Replacements in a nanobody modelled against an HTH HARE-type domain-containing protein

The target was an HTH HARE-type domain-containing protein.

Target sequence: MVKSPEPSIEPGIHSSKVTERINATALELLKKHANGLRWSELVSMIMDSDPAFHPKTVNGCVWKLVEKYPDRVYKPSKGIFRLLEYK

Starting nanobody, numbered sequentially along its chain: QGQLVESGGGLVQPGGSLRLSCADAGSSEGLFFMGWYRQAPGKERELVARISSDGSILYADFVKGRFTISRDNAKSTLYLQMNSLKPEDTAMYYCAKYVYLDDGSIKGYWGQGTRVTVSA

The predicted pose of the binder on its target:
């Protein structure tokens, strides 16, 4: 019953404002890494920025970056994210 | 499957120390991170400390300086050294592991917890 229960996401600020903070952090990280970052590196670095961020929420945001910012972010190869300004 | 087993909890006086262990019986290689979370009665679960497979460490503000997270890769065991314990640290402590999968997803595993009680 209690074996390996996944914890609930904190009900506080898990709204669009949390997602905006995650996305802003992702864009800042991609700006600092001109050659791009792997999805797992990006997730890990975002997770390191705020102990309140939940791994699955961060991962969801990372994989939607191209959909959300098609004029700023692209994938040069599978699982790699990079700013278009560096293309 | 991929069970995490915590140990090392117990009753301790304020100012005391405890060392929590988390055995990762499902030992895996590749990218992951592990962490300690805690939940006091009537409160929401919160991060205590996190360590990633590359050695990067993050502490919650409330425990910085008193607790040290570490991992022994040869034993596949995560530790939390807790010093200068306070009654406010009384909680159930959980070990968690998140593994980065090839399909781009993250899979989480949690232990059943170990109890820490800090009281005179």
């Amino acid at each position: 019953m209690v074996k390996s229960p996944e914890p609930s996401i904190e009900p506080g600020i898990h709204s669009s404002k949390v997602t905006e903070r995650i996305n802003a952090t992702a864009l800042e990280l991609l700006k600092k890494h001109a050659n791009g970052l792997r999805w797992s590196e990006l997730v890990s670095m975002i997770m390191d920025s705020d102990p309140a961020f939940h791994p699955k929420t961060v991962n969801g945001c990372v994989w939607k970056l191209v959909e959300k910012y098609p004029d700023r972010v692209y994938k040069p190869s599978k699982g790699i994210f990079r700013l278009l300004e560096y293309k | 499957q991929g069970q995490l087993v915590e140990s090392g909890g117990g009753l301790v006086q304020p100012g005391g120390s405890l060392r929590l262990s988390c055995a990762d019986a499902g030992s895996s290689e590749g990218l992951f991170f592990m962490g300690w979370y805690r939940q006091a009665p009537g409160k929401e679960r919160e991060l205590v400390a996190r360590i990633s497979s590359d050695g990067s460490i993050l502490y919650a503000d409330f425990v910085k300086g008193r607790f040290t997270i570490s991992r022994d890769n040869a034993k596949s065991t995560l530790y939390l050294q807790m010093n200068s314990l306070k009654p406010e640290d009384t909680a159930m402590y959980y070990c968690a592991k998140y593994v980065y999968l090839d399909d781009g997803s993250i899979k989480g595993y949690w232990g059943q917890g170990t109890r820490v009680t800090v009281s005179a």

All structures and outcomes described here were predicted by computation, and none was measured.

1. F33K put a lysine in the binder's CDR1, where the phenylalanine had rested against target P55. Following F33K, predicted binding to the target was greatly reduced. The mutant could not be placed reliably on the target, probably because a flexible, charged chain was a poor substitute for a ring lying against proline. The starting design remained the current lead.

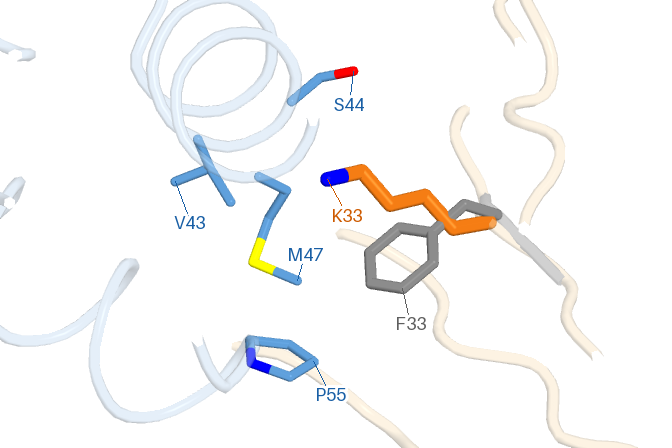
F33K is overlaid on the earlier pose, with the old side chain in gray, the new one in orange and target V43, S44, M47 and P55 in blue. In every panel, a dashed line is a polar contact in that particular model; the text follows the consensus of the predictions, so the two can differ.

2. R50L replaced a CDR2 arginine that had touched target M47 and hydrogen-bonded to its backbone. With R50L, the binder ended up binding far worse in the prediction. No dependable pose emerged, and R50 stayed. A leucine side chain cannot donate a hydrogen bond, which may explain the loss.

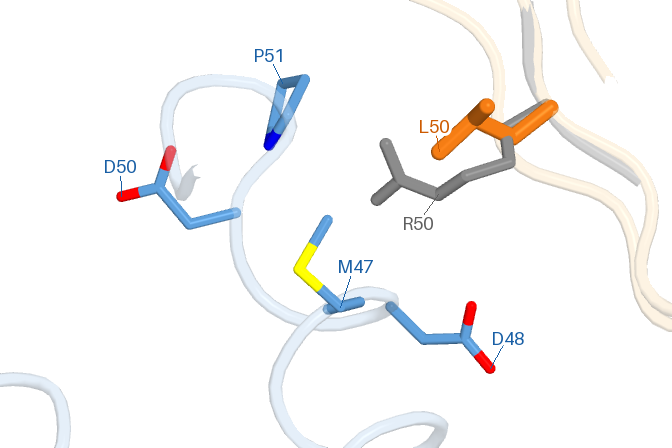
R50L is overlaid on the earlier pose beside target M47, D48, D50 and P51.

3. L31Y enlarged a CDR1 leucine that had only grazed target S40. Relative to the current lead, L31Y made the nanobody a much poorer predicted binder. Its position on the target was uncertain, so contacts offered no explanation, although the ring may have been too bulky for the site.

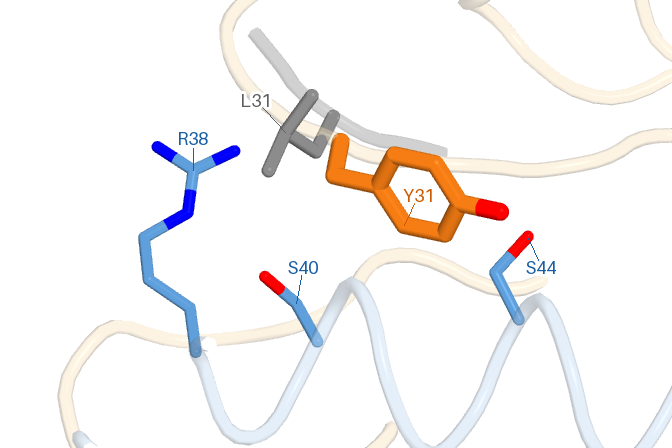
L31Y is overlaid on the earlier pose beside target R38, S40 and S44.

4. Y98L removed a CDR3 ring that had lain against target P55. For the Y98L mutant, predicted affinity fell steeply relative to the current lead. The complex had no well-defined arrangement. Aromatic faces stack well on proline, and the branched leucine probably could not supply that flat surface.

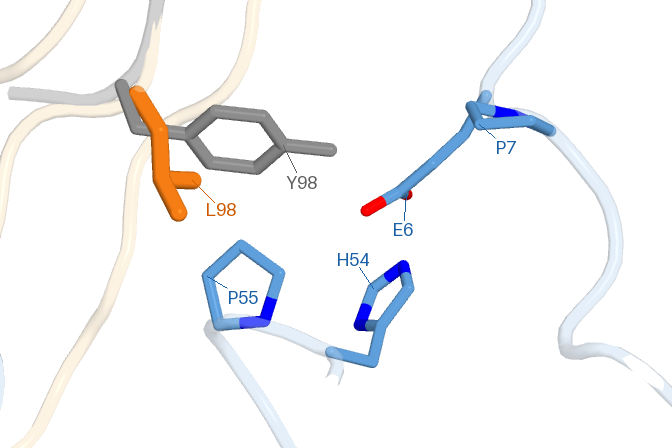
Y98L is overlaid on the earlier pose beside target E6, P7, H54 and P55.

5. R50Y exchanged the CDR2 arginine, with its hydrogen bond to the backbone of target M47, for tyrosine. According to the prediction, R50Y made the binder much worse at holding the target. No trustworthy pose was found. Tyrosine can donate a hydrogen bond, but its rigid ring presumably could not reproduce the flexible reach and charge of arginine.

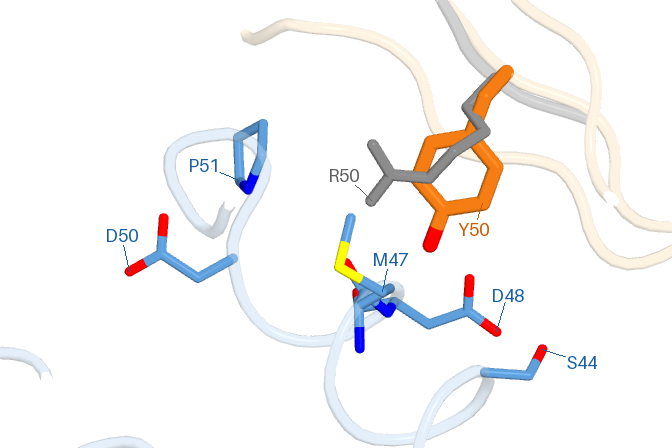
R50Y is overlaid on the earlier pose beside target S44, M47, D48, D50 and P51.

6. I106Q placed an amide in CDR3, where isoleucine had nestled against target W39 and N59. Following I106Q, computed binding was sharply reduced. The mutant had no convincing placement, and a polar group probably made a poor replacement for hydrocarbon beside the target's tryptophan.

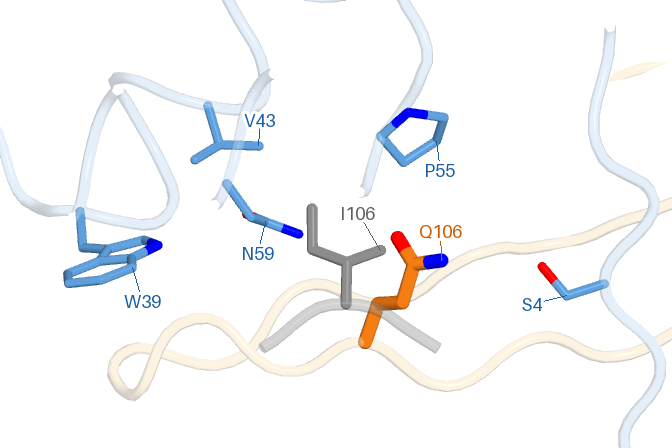
I106Q is shown with target S4, W39, V43, P55 and N59.

7. R50F substituted a nonpolar ring for the CDR2 arginine that had engaged target M47. As for R50F, the modelled binder ended up binding far worse. Its pose was unresolved. Together with the leucine and tyrosine mutants, this suggested that bulk could not stand in for arginine's charged, hydrogen-bonding tip.

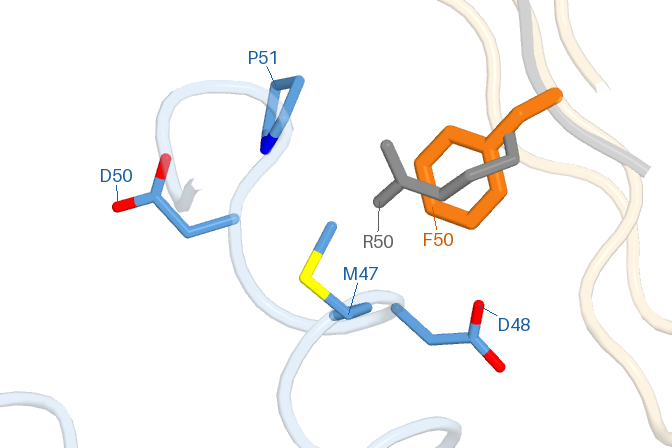
R50F is overlaid on the earlier pose beside target M47, D48, D50 and P51.

8. Y98W widened the CDR3 ring that had contacted target P55. Relative to the current lead, Y98W made the nanobody a roughly equivalent binder in the prediction. Tryptophan rested on the same proline, and the contrast with leucine suggested that an aromatic face was what mattered. The replacement was not kept, so the starting design was still the current lead.

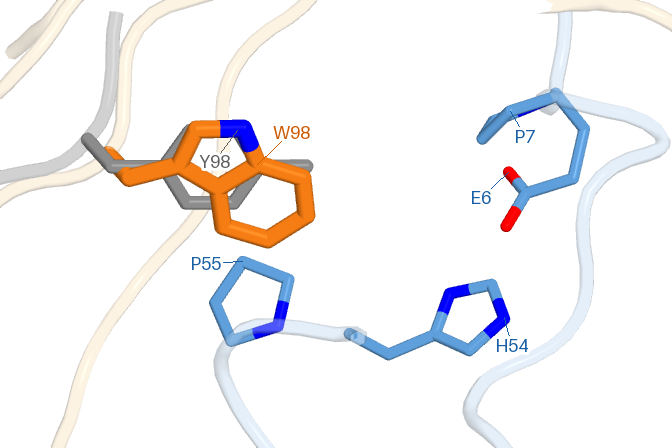
Y98W is shown with target E6, P7, H54 and P55.

9. D54R reversed the charge of a CDR2 aspartate that had made no consistent contact with the target. For the D54R mutant, predicted affinity rose, and it became the current lead. The arginine touched target M45 and formed a salt bridge with target D48. Nearby, binder R50 gained a hydrogen bond to the backbone of target D50, while binder S56 and L58 gained contacts with target D48 and D50, respectively. A positive charge probably suited this acidic patch and drew CDR2 closer.

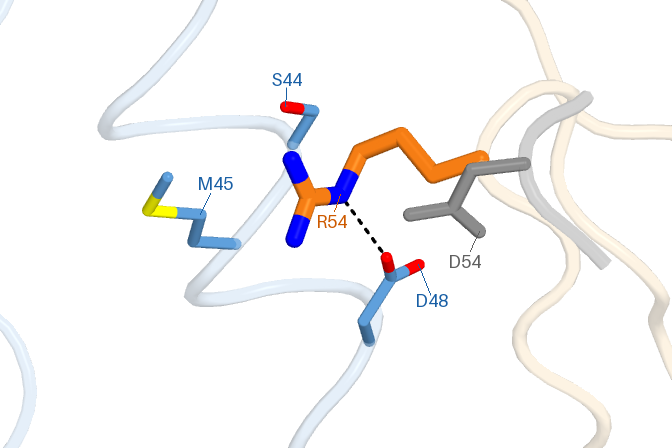
D54R is shown with target S44, M45 and D48, with the old binder overlaid on the new pose.

10. R54W put tryptophan in place of that CDR2 arginine, which had touched target M45 and paired with target D48. According to the prediction, R54W made the binder worse at holding the target. The tryptophan met target S44 and the binder shifted. Binder Y98 gained a hydrogen bond to target H54, but binder S56 and L58 lost their contacts with target D48 and D50. Losing the charge pair likely loosened CDR2, and R54 was retained.

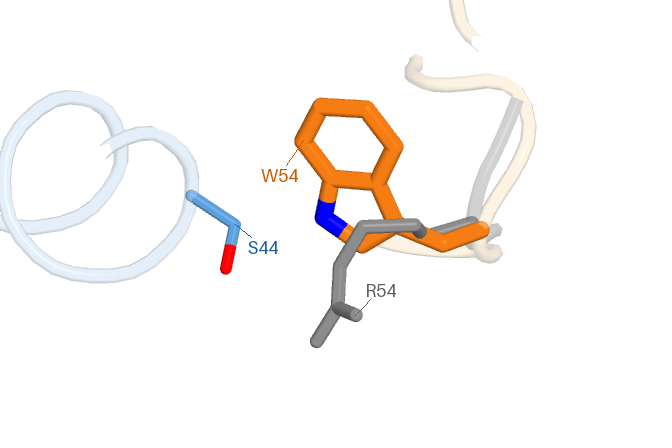
R54W is shown with target S44, with the old binder overlaid on the new pose.

11. Y100F removed the hydroxyl from a CDR3 tyrosine that had lain against target W39, V43 and S44. Following Y100F, predicted binding was enhanced, and the replacement joined D54R in the current lead. In a shifted pose, the ring contacted target W39, V43, P55 and N59. Binder R50 gained a hydrogen bond to the backbone of target F53, and binder S56 gained one to target D48. Meanwhile, binder F33 left target P55 and binder R54 left target M45. The plain ring probably fitted this largely nonpolar surface more easily without a hydroxyl to accommodate.

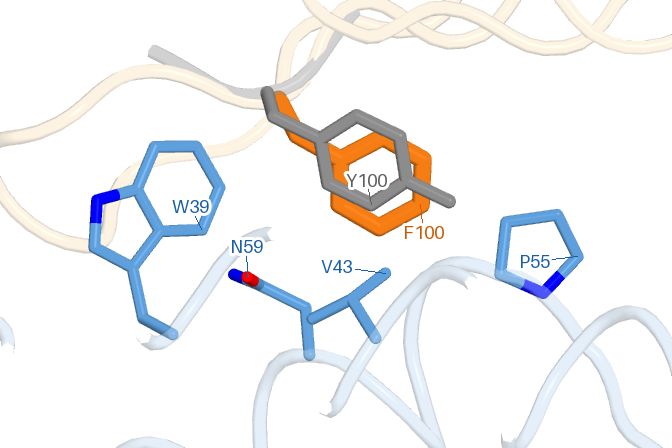
Y100F is shown with target W39, V43, P55 and N59, with the old binder overlaid on the new pose.

12. F33Y added a hydroxyl to the CDR1 ring, which by then sat against target M47. With F33Y, the binder ended up binding better in the prediction, and this mutant became the current lead. Tyrosine kept the contact with target M47, reached target D48, and hydrogen-bonded to D48 and the backbone of target S44. This reversed the chemistry of Y100F, suggesting that a hydroxyl was worth burying where polar partners could satisfy it.

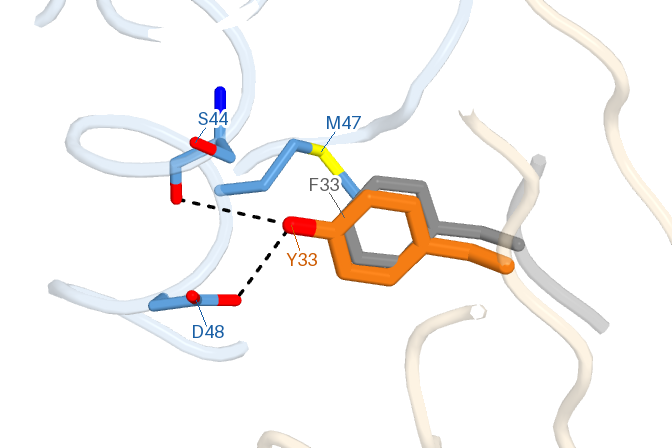
F33Y is shown with target S44, M47 and D48.

13. L101T introduced a smaller, polar residue in CDR3, where leucine had lightly brushed target W39 and W63. Relative to the current lead, L101T made the nanobody a far poorer predicted binder. Threonine only skimmed target W39. Although some contacts appeared elsewhere, binder L31, Y98 and F100 lost touch with target V43, K56 and M47, respectively. The leucine may have supported the loop's shape, and it was kept.

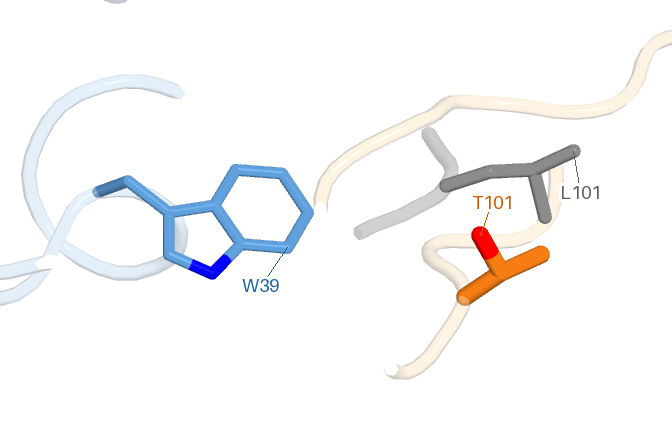
L101T is shown with target W39.

14. L31S shortened the CDR1 leucine, which in the current lead rested on target S40 and V43. For the L31S mutant, computed affinity fell sharply. Serine hydrogen-bonded to the backbone of target S40, and in the altered pose binder R54 regained its salt bridge with target D48. However, binder Y33 and R50 lost their hydrogen bonds to the backbones of target S44 and M47. Given the earlier tyrosine result, a medium-sized nonpolar side chain seemed to seat the binder best.

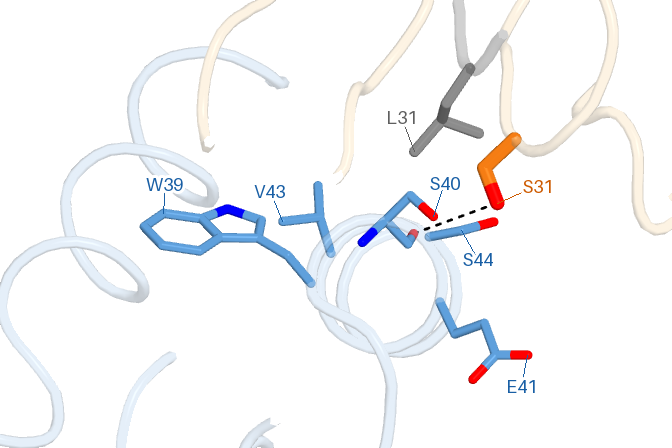
L31S is shown with target W39, S40, E41, V43 and S44.

15. D102P put proline into CDR3, where aspartate had leaned on target W39. According to the prediction, D102P made the binder worse at holding the target. Proline made only glancing contact with target W39 and W63, and binder F100 lost its contact with target M47. Proline's restricted backbone may have bent the loop away from its preferred shape.

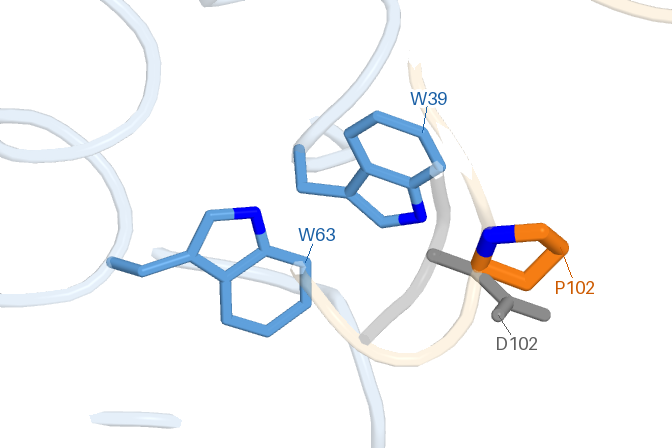
D102P is shown with target W39 and W63.

16. Y33R replaced the CDR1 tyrosine that had covered target M47 and hydrogen-bonded to target D48 and the S44 backbone. Following Y33R, predicted binding was greatly reduced. No reliable complex was obtained. Despite the nearby acidic residue, a positive charge apparently could not make up for the ring and its well-placed hydroxyl.

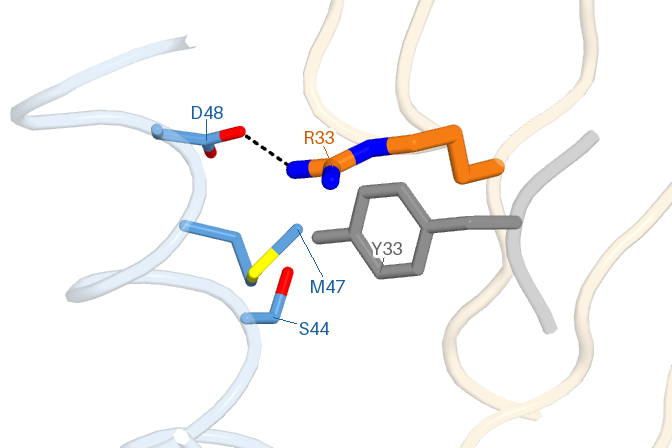
Y33R is shown with target S44, M47 and D48.

17. G104Q added a side chain to a CDR3 glycine whose backbone had hydrogen-bonded to target N59. As for G104Q, the modelled binder ended up binding far worse. The hydrogen bond survived and glutamine reached target W63, while binder D102 lost its contact with target W39. These modest changes did not explain so large a drop. The loop may have needed backbone angles that glycine adopts more readily than other residues.

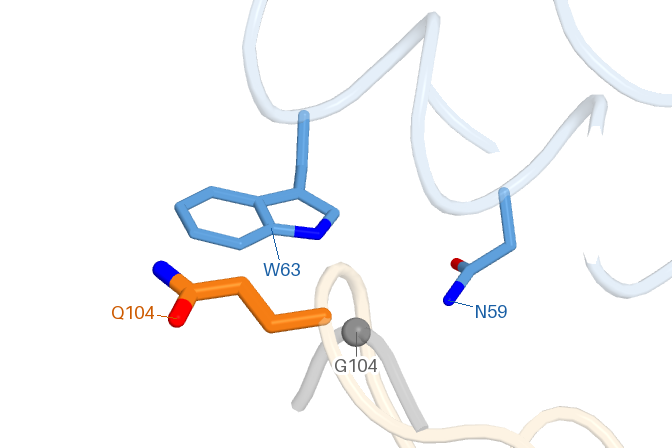
G104Q is shown with target N59 and W63.

18. Y33K exchanged the CDR1 tyrosine, which had engaged target S44, M47 and D48, for lysine. Relative to the current lead, Y33K made the nanobody a much poorer predicted binder. Its placement was uncertain, as with F33K and Y33R, which suggested that this position needed an aromatic ring in both the earlier and the later pose.

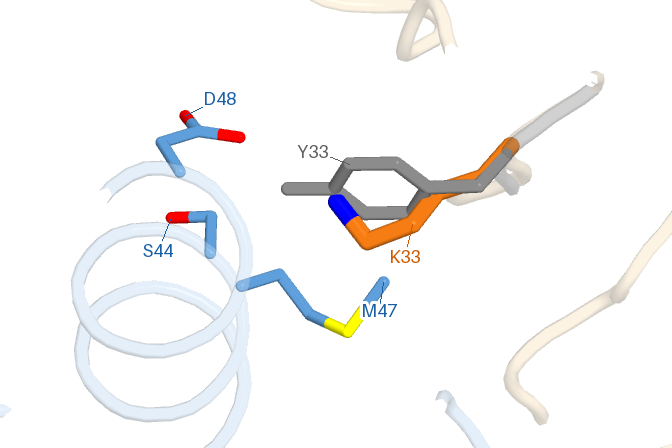
Y33K is overlaid on the earlier pose beside target S44, M47 and D48.

The best design overall carried D54R, Y100F and F33Y. Its interface was modelled with confidence, and its predicted binding was far better than that of the starting nanobody.

Final sequence: QGQLVESGGGLVQPGGSLRLSCADAGSSEGLFYMGWYRQAPGKERELVARISSRGSILYADFVKGRFTISRDNAKSTLYLQMNSLKPEDTAMYYCAKYVFLDDGSIKGYWGQGTRVTVSA

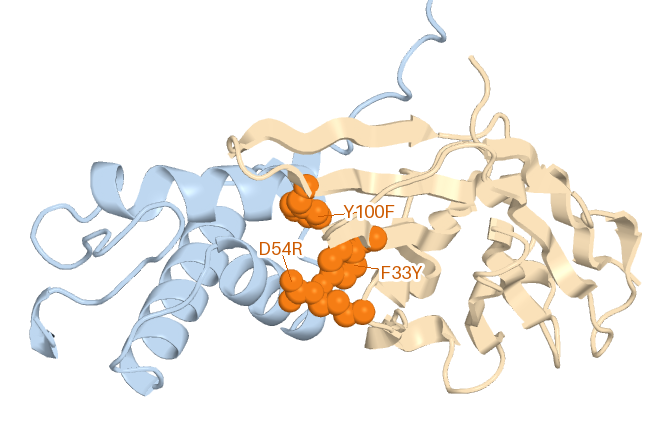
The whole final complex is shown with the target in pale blue, the binder in pale orange and the side chains that differ from the start as orange spheres.

The predictions favored a binder that covered the target's nonpolar surface with rings and hydrocarbon. Phenylalanine at binder position 100 spanned target W39, V43, M47 and P55. Beside target P55, binder position 98 accepted tyrosine or tryptophan but not leucine, and position 106 preferred isoleucine to glutamine. At binder position 31, facing target S40 and V43, leucine did better than either a large ring or a small polar residue.

Around target S44 to F53, the predictions favored hydrogen-bond donors. Binder Y33 combined a ring with a satisfied hydroxyl, binder R50 bonded to the target backbone, and binder S56 bonded to target D48. Arginine was preferred to aspartate or tryptophan at binder position 54, although its salt bridge did not persist in the final pose. Binder L47 and L58 rested on target P51 but, like binder S56, were never varied.

The predictions disfavored positive charge at binder position 33 and leucine or aromatic replacements for binder R50. They also favored keeping L101, D102 and G104 in the binder's CDR3, where even a residue with little direct contact probably helped to position its neighbors.